Client: The target is a bacterial YlxR domain-containing protein: MKRGHSPQRTCLGCGARDDQSALLRLVLQGGGELSIDRRGKGRGGYLHKQEGCWQAFLRRKSLSRAFRAEIRRAARERLVLVLGEKGW

The starting nanobody, numbered sequentially along its chain, is: QLQLVESGGGLVQAGGSMRLSCAASGSIEYYRMGWHRQAPGKQRELVAAILGSVTDYDDSVKGRFTISRDNTKNTVYLQMNSLKVEDTAVYYCARTTFRNGRSIVYWGQGTQVTVSS

This is the structural model for those sequences.
Amino acid sequence: MKRGHSPQRTCLGCGARDDQSALLRLVLQGGGELSIDRRGKGRGGYLHKQEGCWQAFLRRKSLSRAFRAEIRRAARERLVLVLGEKGW
Amino acid sequence: QLQLVESGGGLVQAGGSMRLSCAASGSIEYYRMGWHRQAPGKQRELVAAILGSVTDYDDSVKGRFTISRDNTKNTVYLQMNSLKVEDTAVYYCARTTFRNGRSIVYWGQGTQVTVSS
């Protein structure tokens, strides 16, 4: 049993659990695009800040459980395209 | 170890066209690939980026340049049309990765593009 006050979340890439503070929070916008958000409304997903998790995230067949909606491959690709430009 | 090899540069007259190629030693399918350029005395700047079917361009090249890829050949292309003298630069292929909270860029050795009037 883990001790601590930080919520645990599952990375959408690698499937490992980690402290929420160690993950990027993804939210689905009303137009079907994903964004990084710290206080977003709506359902969120979580993703580690590293290439291996981004690659696995892009390969996943479906994210519907996390978002209660199908996330188009292009929306995932657009998110990762932006993530790769700067450090976080 | 990842290797990126650019080709296709050279001398071209203003208004002309040129196609650059970047052959990668490994898969590019799920990686952010891009073209950057560095003119003499200037900082290296992003020109275009691609991941899967999604592209992004610097405003100075929109409508003139097209980035594309062929995953079966692990090759990224830059089609440059309506070239201007200010497009003269060394063009670098890049793969951007994110590790331990930082962006890391793997660069090719570059190919010279010279646009003459």

Consultant: All structures and all gains or losses in binding here are computed predictions, unconfirmed by measurement.

Client: The first round makes the binder replacements R32→K in CDR1 and R102→Y in CDR3. What happens?

Consultant: R32 forms a salt bridge with target E85, hydrogen-bonds to the target's L81 backbone and rests against L81 and G84; R102 has no lasting contact. The pair scores below the starting design, which remains the baseline. No reliable bound arrangement emerges. Lysine may not reproduce arginine's hydrogen bonding, but either replacement could be responsible.

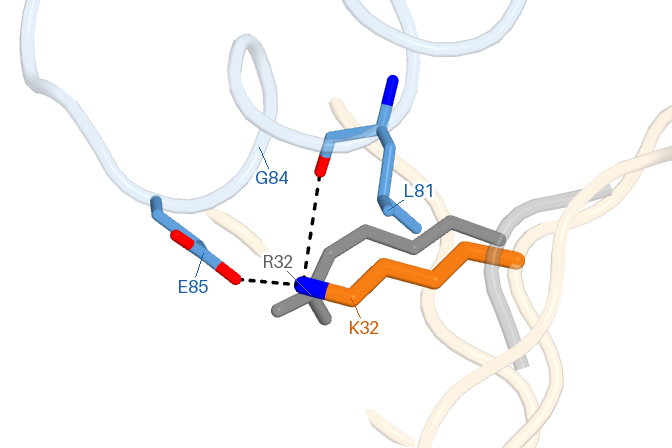
Binder R32→K, with the old side chain gray, the new one orange, and target L81, G84 and E85 blue. Dashes in these pictures mark polar contacts in a single prediction; the text follows the consensus of the predictions, so the two can differ.

Client: What about L51→G in CDR2 with F98→L in CDR3?

Consultant: Binder L51 nestles among the target's helical residues L58, E77, V80 and L81. F98 touches target W54 and shares a backbone hydrogen bond with target E51. Together the replacements are predicted to impair binding. The new contacts are uncertain; glycine plausibly leaves a hydrophobic patch uncovered, though its effect isn't isolated.

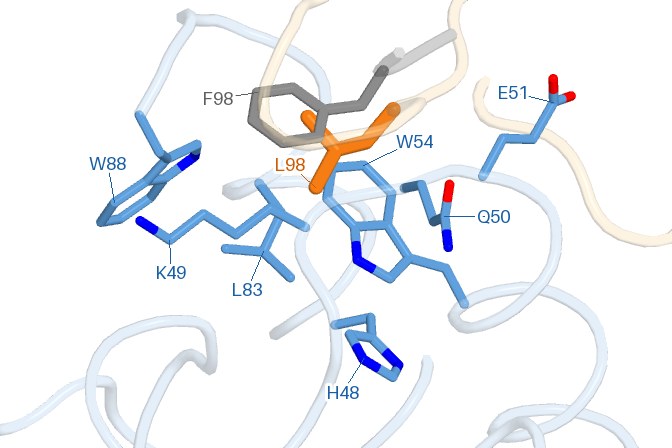
Binder F98→L, overlaid on the baseline's pose, near target E51, W54 and W88.

Client: And Y30→V with R102→K?

Consultant: In CDR1, Y30 lies against target L58 and R59, its backbone hydrogen-bonded to target Q55, while R102 has no regular partner. This variant scores below the baseline and cannot be placed confidently. Valine may be too short to cover the same surface, but K102 could also contribute.

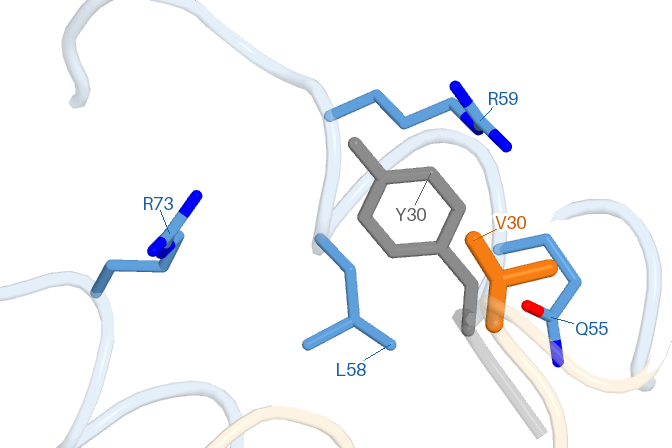
Binder Y30→V beside target Q55, L58 and R59.

Client: How does V54→N fare alone?

Consultant: Binder V54, in CDR2, sits against target A74, E77 and R78. Asparagine is predicted to impair binding. Its placement is unclear, but a polar amide probably suits alanine and the neighboring side chains' carbon stems less well.

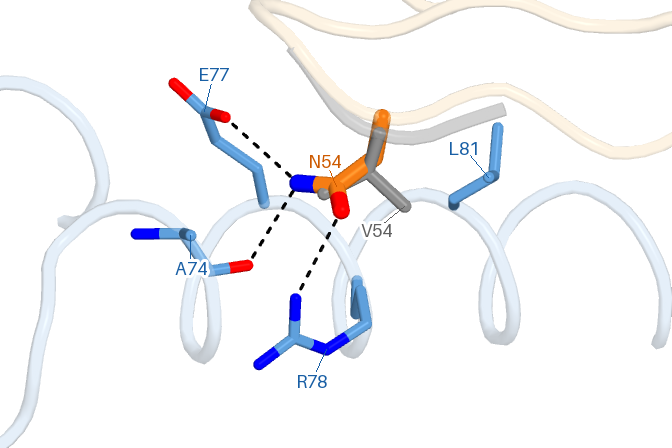
Binder V54→N near target A74, E77, R78 and L81.

Client: What does R32→W do?

Consultant: It replaces the arginine that engages target L81, G84 and E85, and scores below the baseline. There is no dependable structure to inspect, but a neutral, bulky ring cannot keep the salt bridge, which may explain the loss.

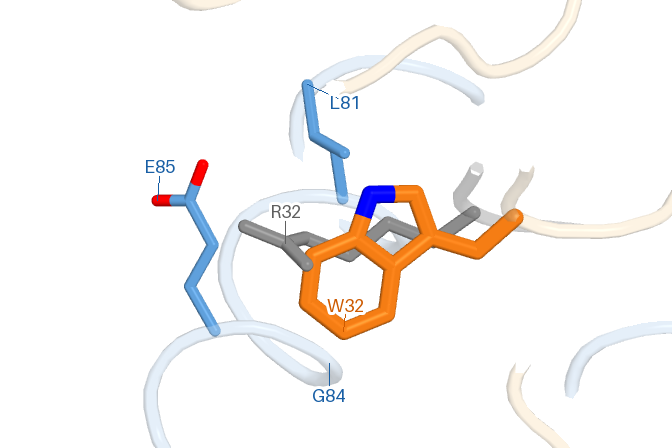
Binder R32→W with target L81, G84 and E85.

Client: Suppose V54→I comes with F98→H?

Consultant: The valine meets target A74, E77 and R78, and the phenylalanine meets target E51 and W54. The prediction is impaired binding, with the complex unresolved. Isoleucine might crowd its site, or histidine might be too polar; this round cannot separate them.

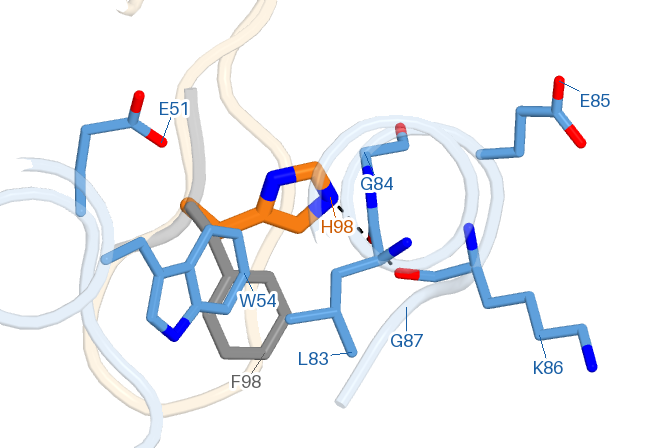
Binder F98→H near target E51, W54 and G84.

Client: What about S103→K in CDR3?

Consultant: S103 makes no consistent contact with the target. Lysine scores above the baseline and is carried forward. It only grazes target G84 and E85, and binder G101 loses its backbone hydrogen bond with target W88. A long, positive side chain near acidic E85 may help through charge attraction.

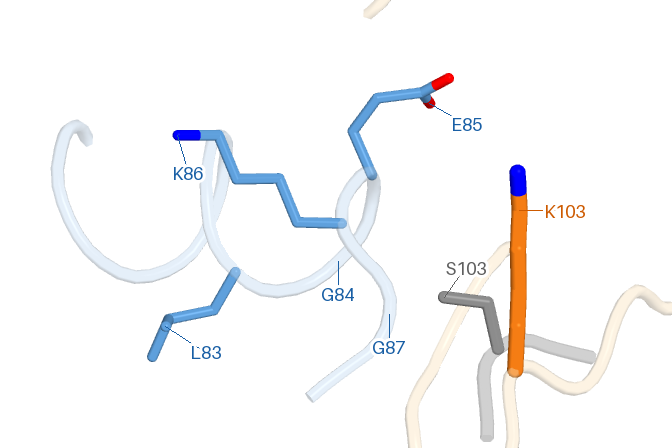
Binder S103→K near target G84, E85 and K86.

Client: Next come G52→L and R99→E. How do they compare?

Consultant: In CDR2, G52 just brushes target E77; in CDR3, R99 forms a salt bridge with target E51. The pair is predicted to improve binding greatly, and both join the baseline.

L52 now presses against target L58 and E77, probably filling space that glycine leaves empty. E99 hardly touches target E51, but binder R32 takes over that salt bridge and gains contact with target W54, giving up its hydrogen bond to L81 and its packing against E85. The binder's F98 backbone adds a hydrogen bond to target E51, while binder Y31 loses contact there. The gain could reflect packing, rearranged charge pairing or both.

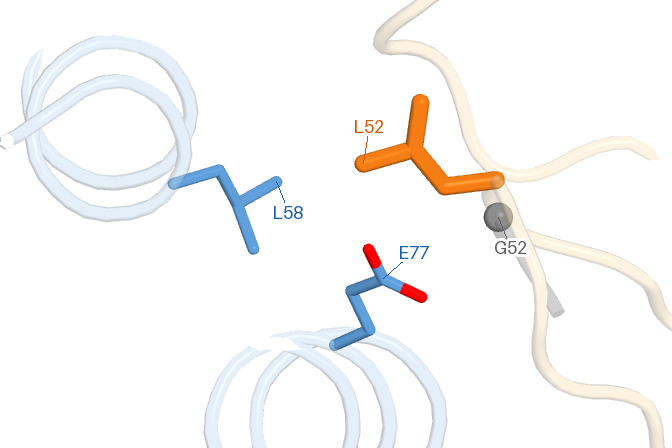
Binder G52→L beside target L58 and E77.

Client: How does L51→I do on that baseline?

Consultant: Binder L51 contacts target L58, E77, V80 and L81. Isoleucine scores below it. Those partners remain, but binder Y30 loses its hydrogen bond to target Q55, and binder R32 trades its salt bridge with target E51 for the earlier L81 hydrogen bond. Branching closer to the backbone may shift the neighboring loops.

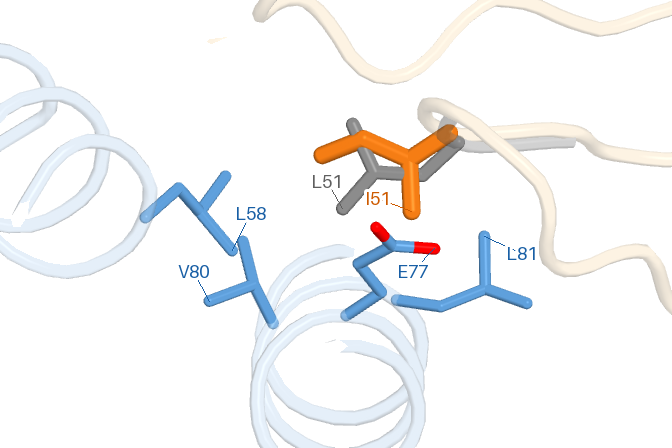
Binder L51→I among target L58, E77, V80 and L81.

Client: And I50→M, next door?

Consultant: Binder I50 only skims target L81. Methionine is predicted to impair binding. It touches L81 just as lightly, so the contacts don't explain the result.

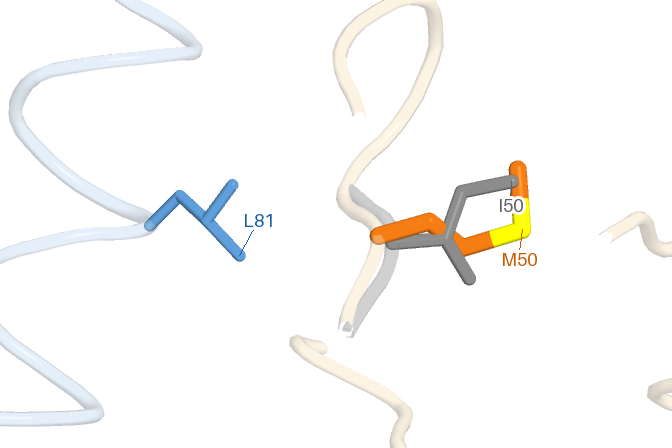
Binder I50→M beside target L81.

Client: What happens with L51→F?

Consultant: This again replaces the leucine facing target L58, E77, V80 and L81. It scores far below the baseline, with no trustworthy bound arrangement. The ring may be too large; alongside the isoleucine result, that suggests shape matters here as well as hydrophobicity.

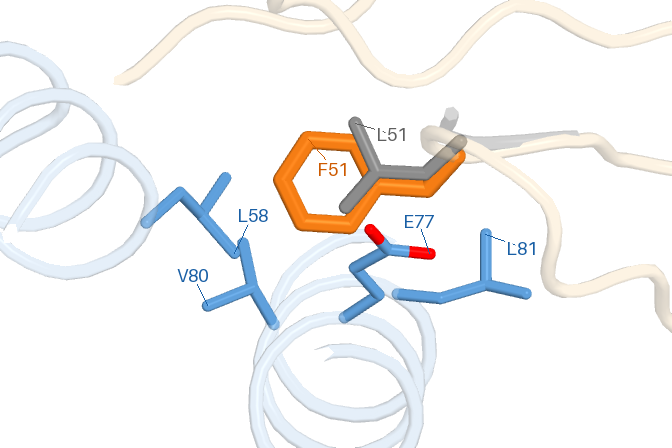
Binder L51→F, overlaid on the baseline's pose, among target L58, E77, V80 and L81.

Client: What about D56→V in CDR2?

Consultant: In this baseline, D56 forms a salt bridge with target K86. The replacement is predicted to impair binding. Valine leans on target L81 instead, and binder F98 loses contact with target W88. The added nonpolar contact apparently fails to repay those losses.

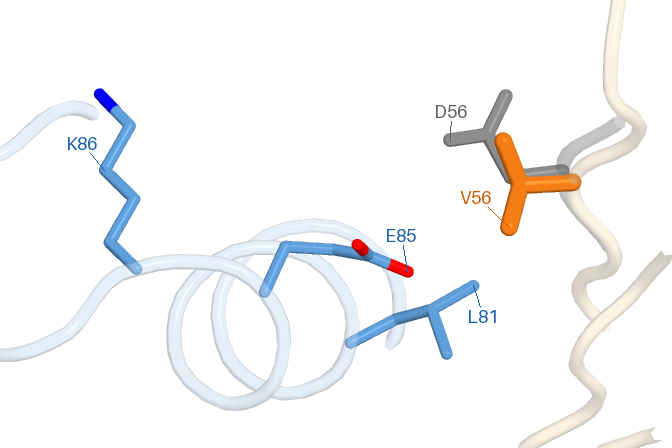
Binder D56→V near target L81, E85 and K86.

Client: And L51→I together with F98→L?

Consultant: Binder L51 occupies the patch around target L58 and L81. F98 now touches target W54, G84 and W88, with backbone hydrogen bonds to target E51. The combination scores below the baseline. I51 keeps leucine's partners, and L98 meets target K49, W54, G87 and W88 but retains only part of the bonding to E51. The binder's Y30 hydrogen bond and R32 salt bridge disappear, as with L51→I alone, so L98 cannot be singled out.

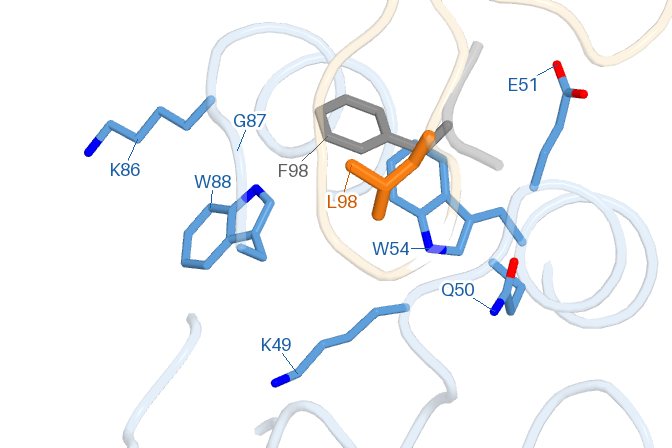
Binder F98→L near target K49, E51, W54 and W88.

Client: How about Y31→W with S53→F?

Consultant: Binder Y31 rests on target Q55, and binder S53 hydrogen-bonds to target E77 through both backbone and side chain. Impaired binding is predicted. W31 scarcely reaches Q55, and F53 keeps only the backbone bond. Losing serine's hydroxyl is a plausible cost, though poorer packing at position 31 may matter too.

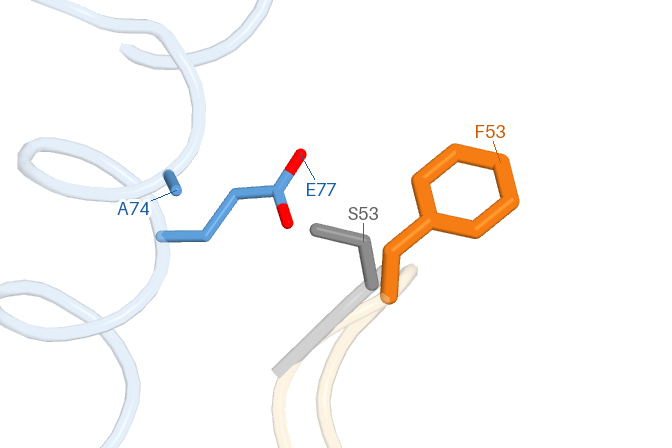
Binder S53→F beside target A74 and E77.

Client: What does L52→F do?

Consultant: Binder L52 lies against target L58 and E77. Phenylalanine scores far below the baseline. It keeps only E77, while binder Y30 and Y31 lose their packing on target L58 and Q55, and binder S53 loses its backbone bond to E77. The rigid ring probably pushes both loops out of position.

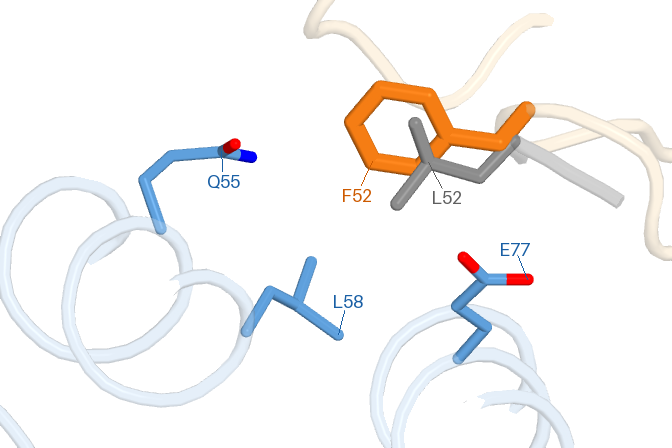
Binder L52→F with target Q55, L58 and E77.

Client: And F98→I?

Consultant: F98 contacts target W54, G84 and W88, its backbone bonded to target E51. Isoleucine is predicted to improve binding and is kept. It preserves those bonds and fits against target K49, W54 and W88. The binder's N100 backbone gains a hydrogen bond to target Q50, and binder K103 gains one to the target's E85 backbone. A smaller nonpolar side chain may let CDR3 settle closer.

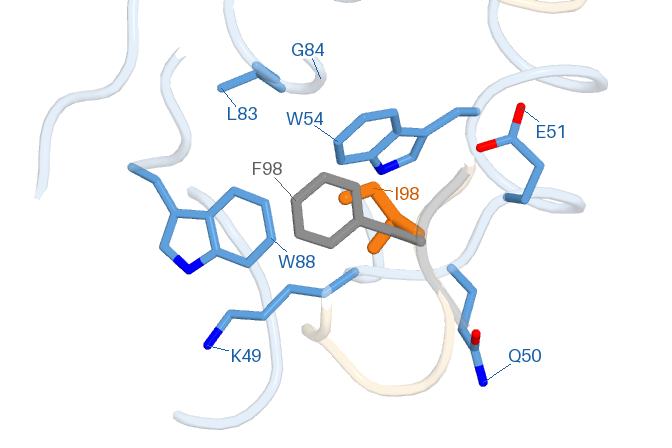
Binder F98→I among target K49, Q50, E51, W54 and W88.

Client: Which design ranks highest overall?

Consultant: The one carrying G52→L, F98→I, R99→E and S103→K. It scores far above the start and has a confidently predicted interface: QLQLVESGGGLVQAGGSMRLSCAASGSIEYYRMGWHRQAPGKQRELVAAILLSVTDYDDSVKGRFTISRDNTKNTVYLQMNSLKVEDTAVYYCARTTIENGRKIVYWGQGTQVTVSS

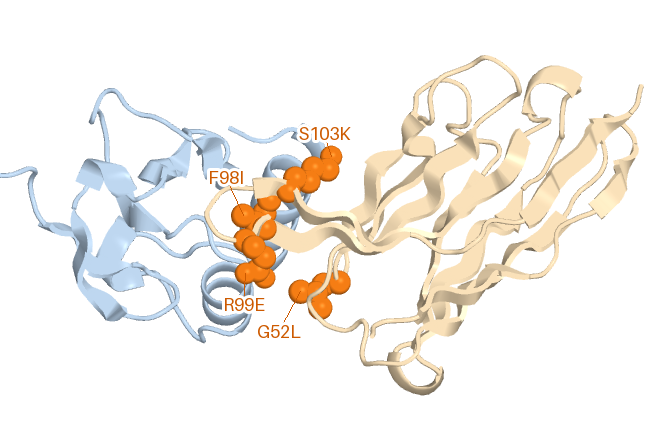
The whole final complex, with the target pale blue, the binder pale orange and side chains that differ from the start as orange spheres.

Client: So what does this target want from a binder?

Consultant: The predictions favor closely fitted aliphatic side chains against the target's helical surface around L58, E77 and L81: leucine at binder positions 51 and 52, and valine at 54. They also favor isoleucine at binder 98, beside target W54 and W88, with the CDR3 backbone hydrogen-bonding to target K49, Q50 and E51.

Around that core, the favored design keeps Y30 against target Q55, L58 and R59, pairs R32 with target E51, bonds S53 to target E77 and extends K103 toward target E85. It retains I50 and D56. L52 and E99 are supported as a pair, with their separate contributions unknown.

The predictions argue most strongly against phenylalanine at binder 51 or 52. They also disfavor isoleucine at 51, asparagine at 54, methionine at 50, tryptophan at 32 and valine at 56. Extra bulk or hydrophobicity is expected to help only where it fits and leaves the surrounding polar network well paired.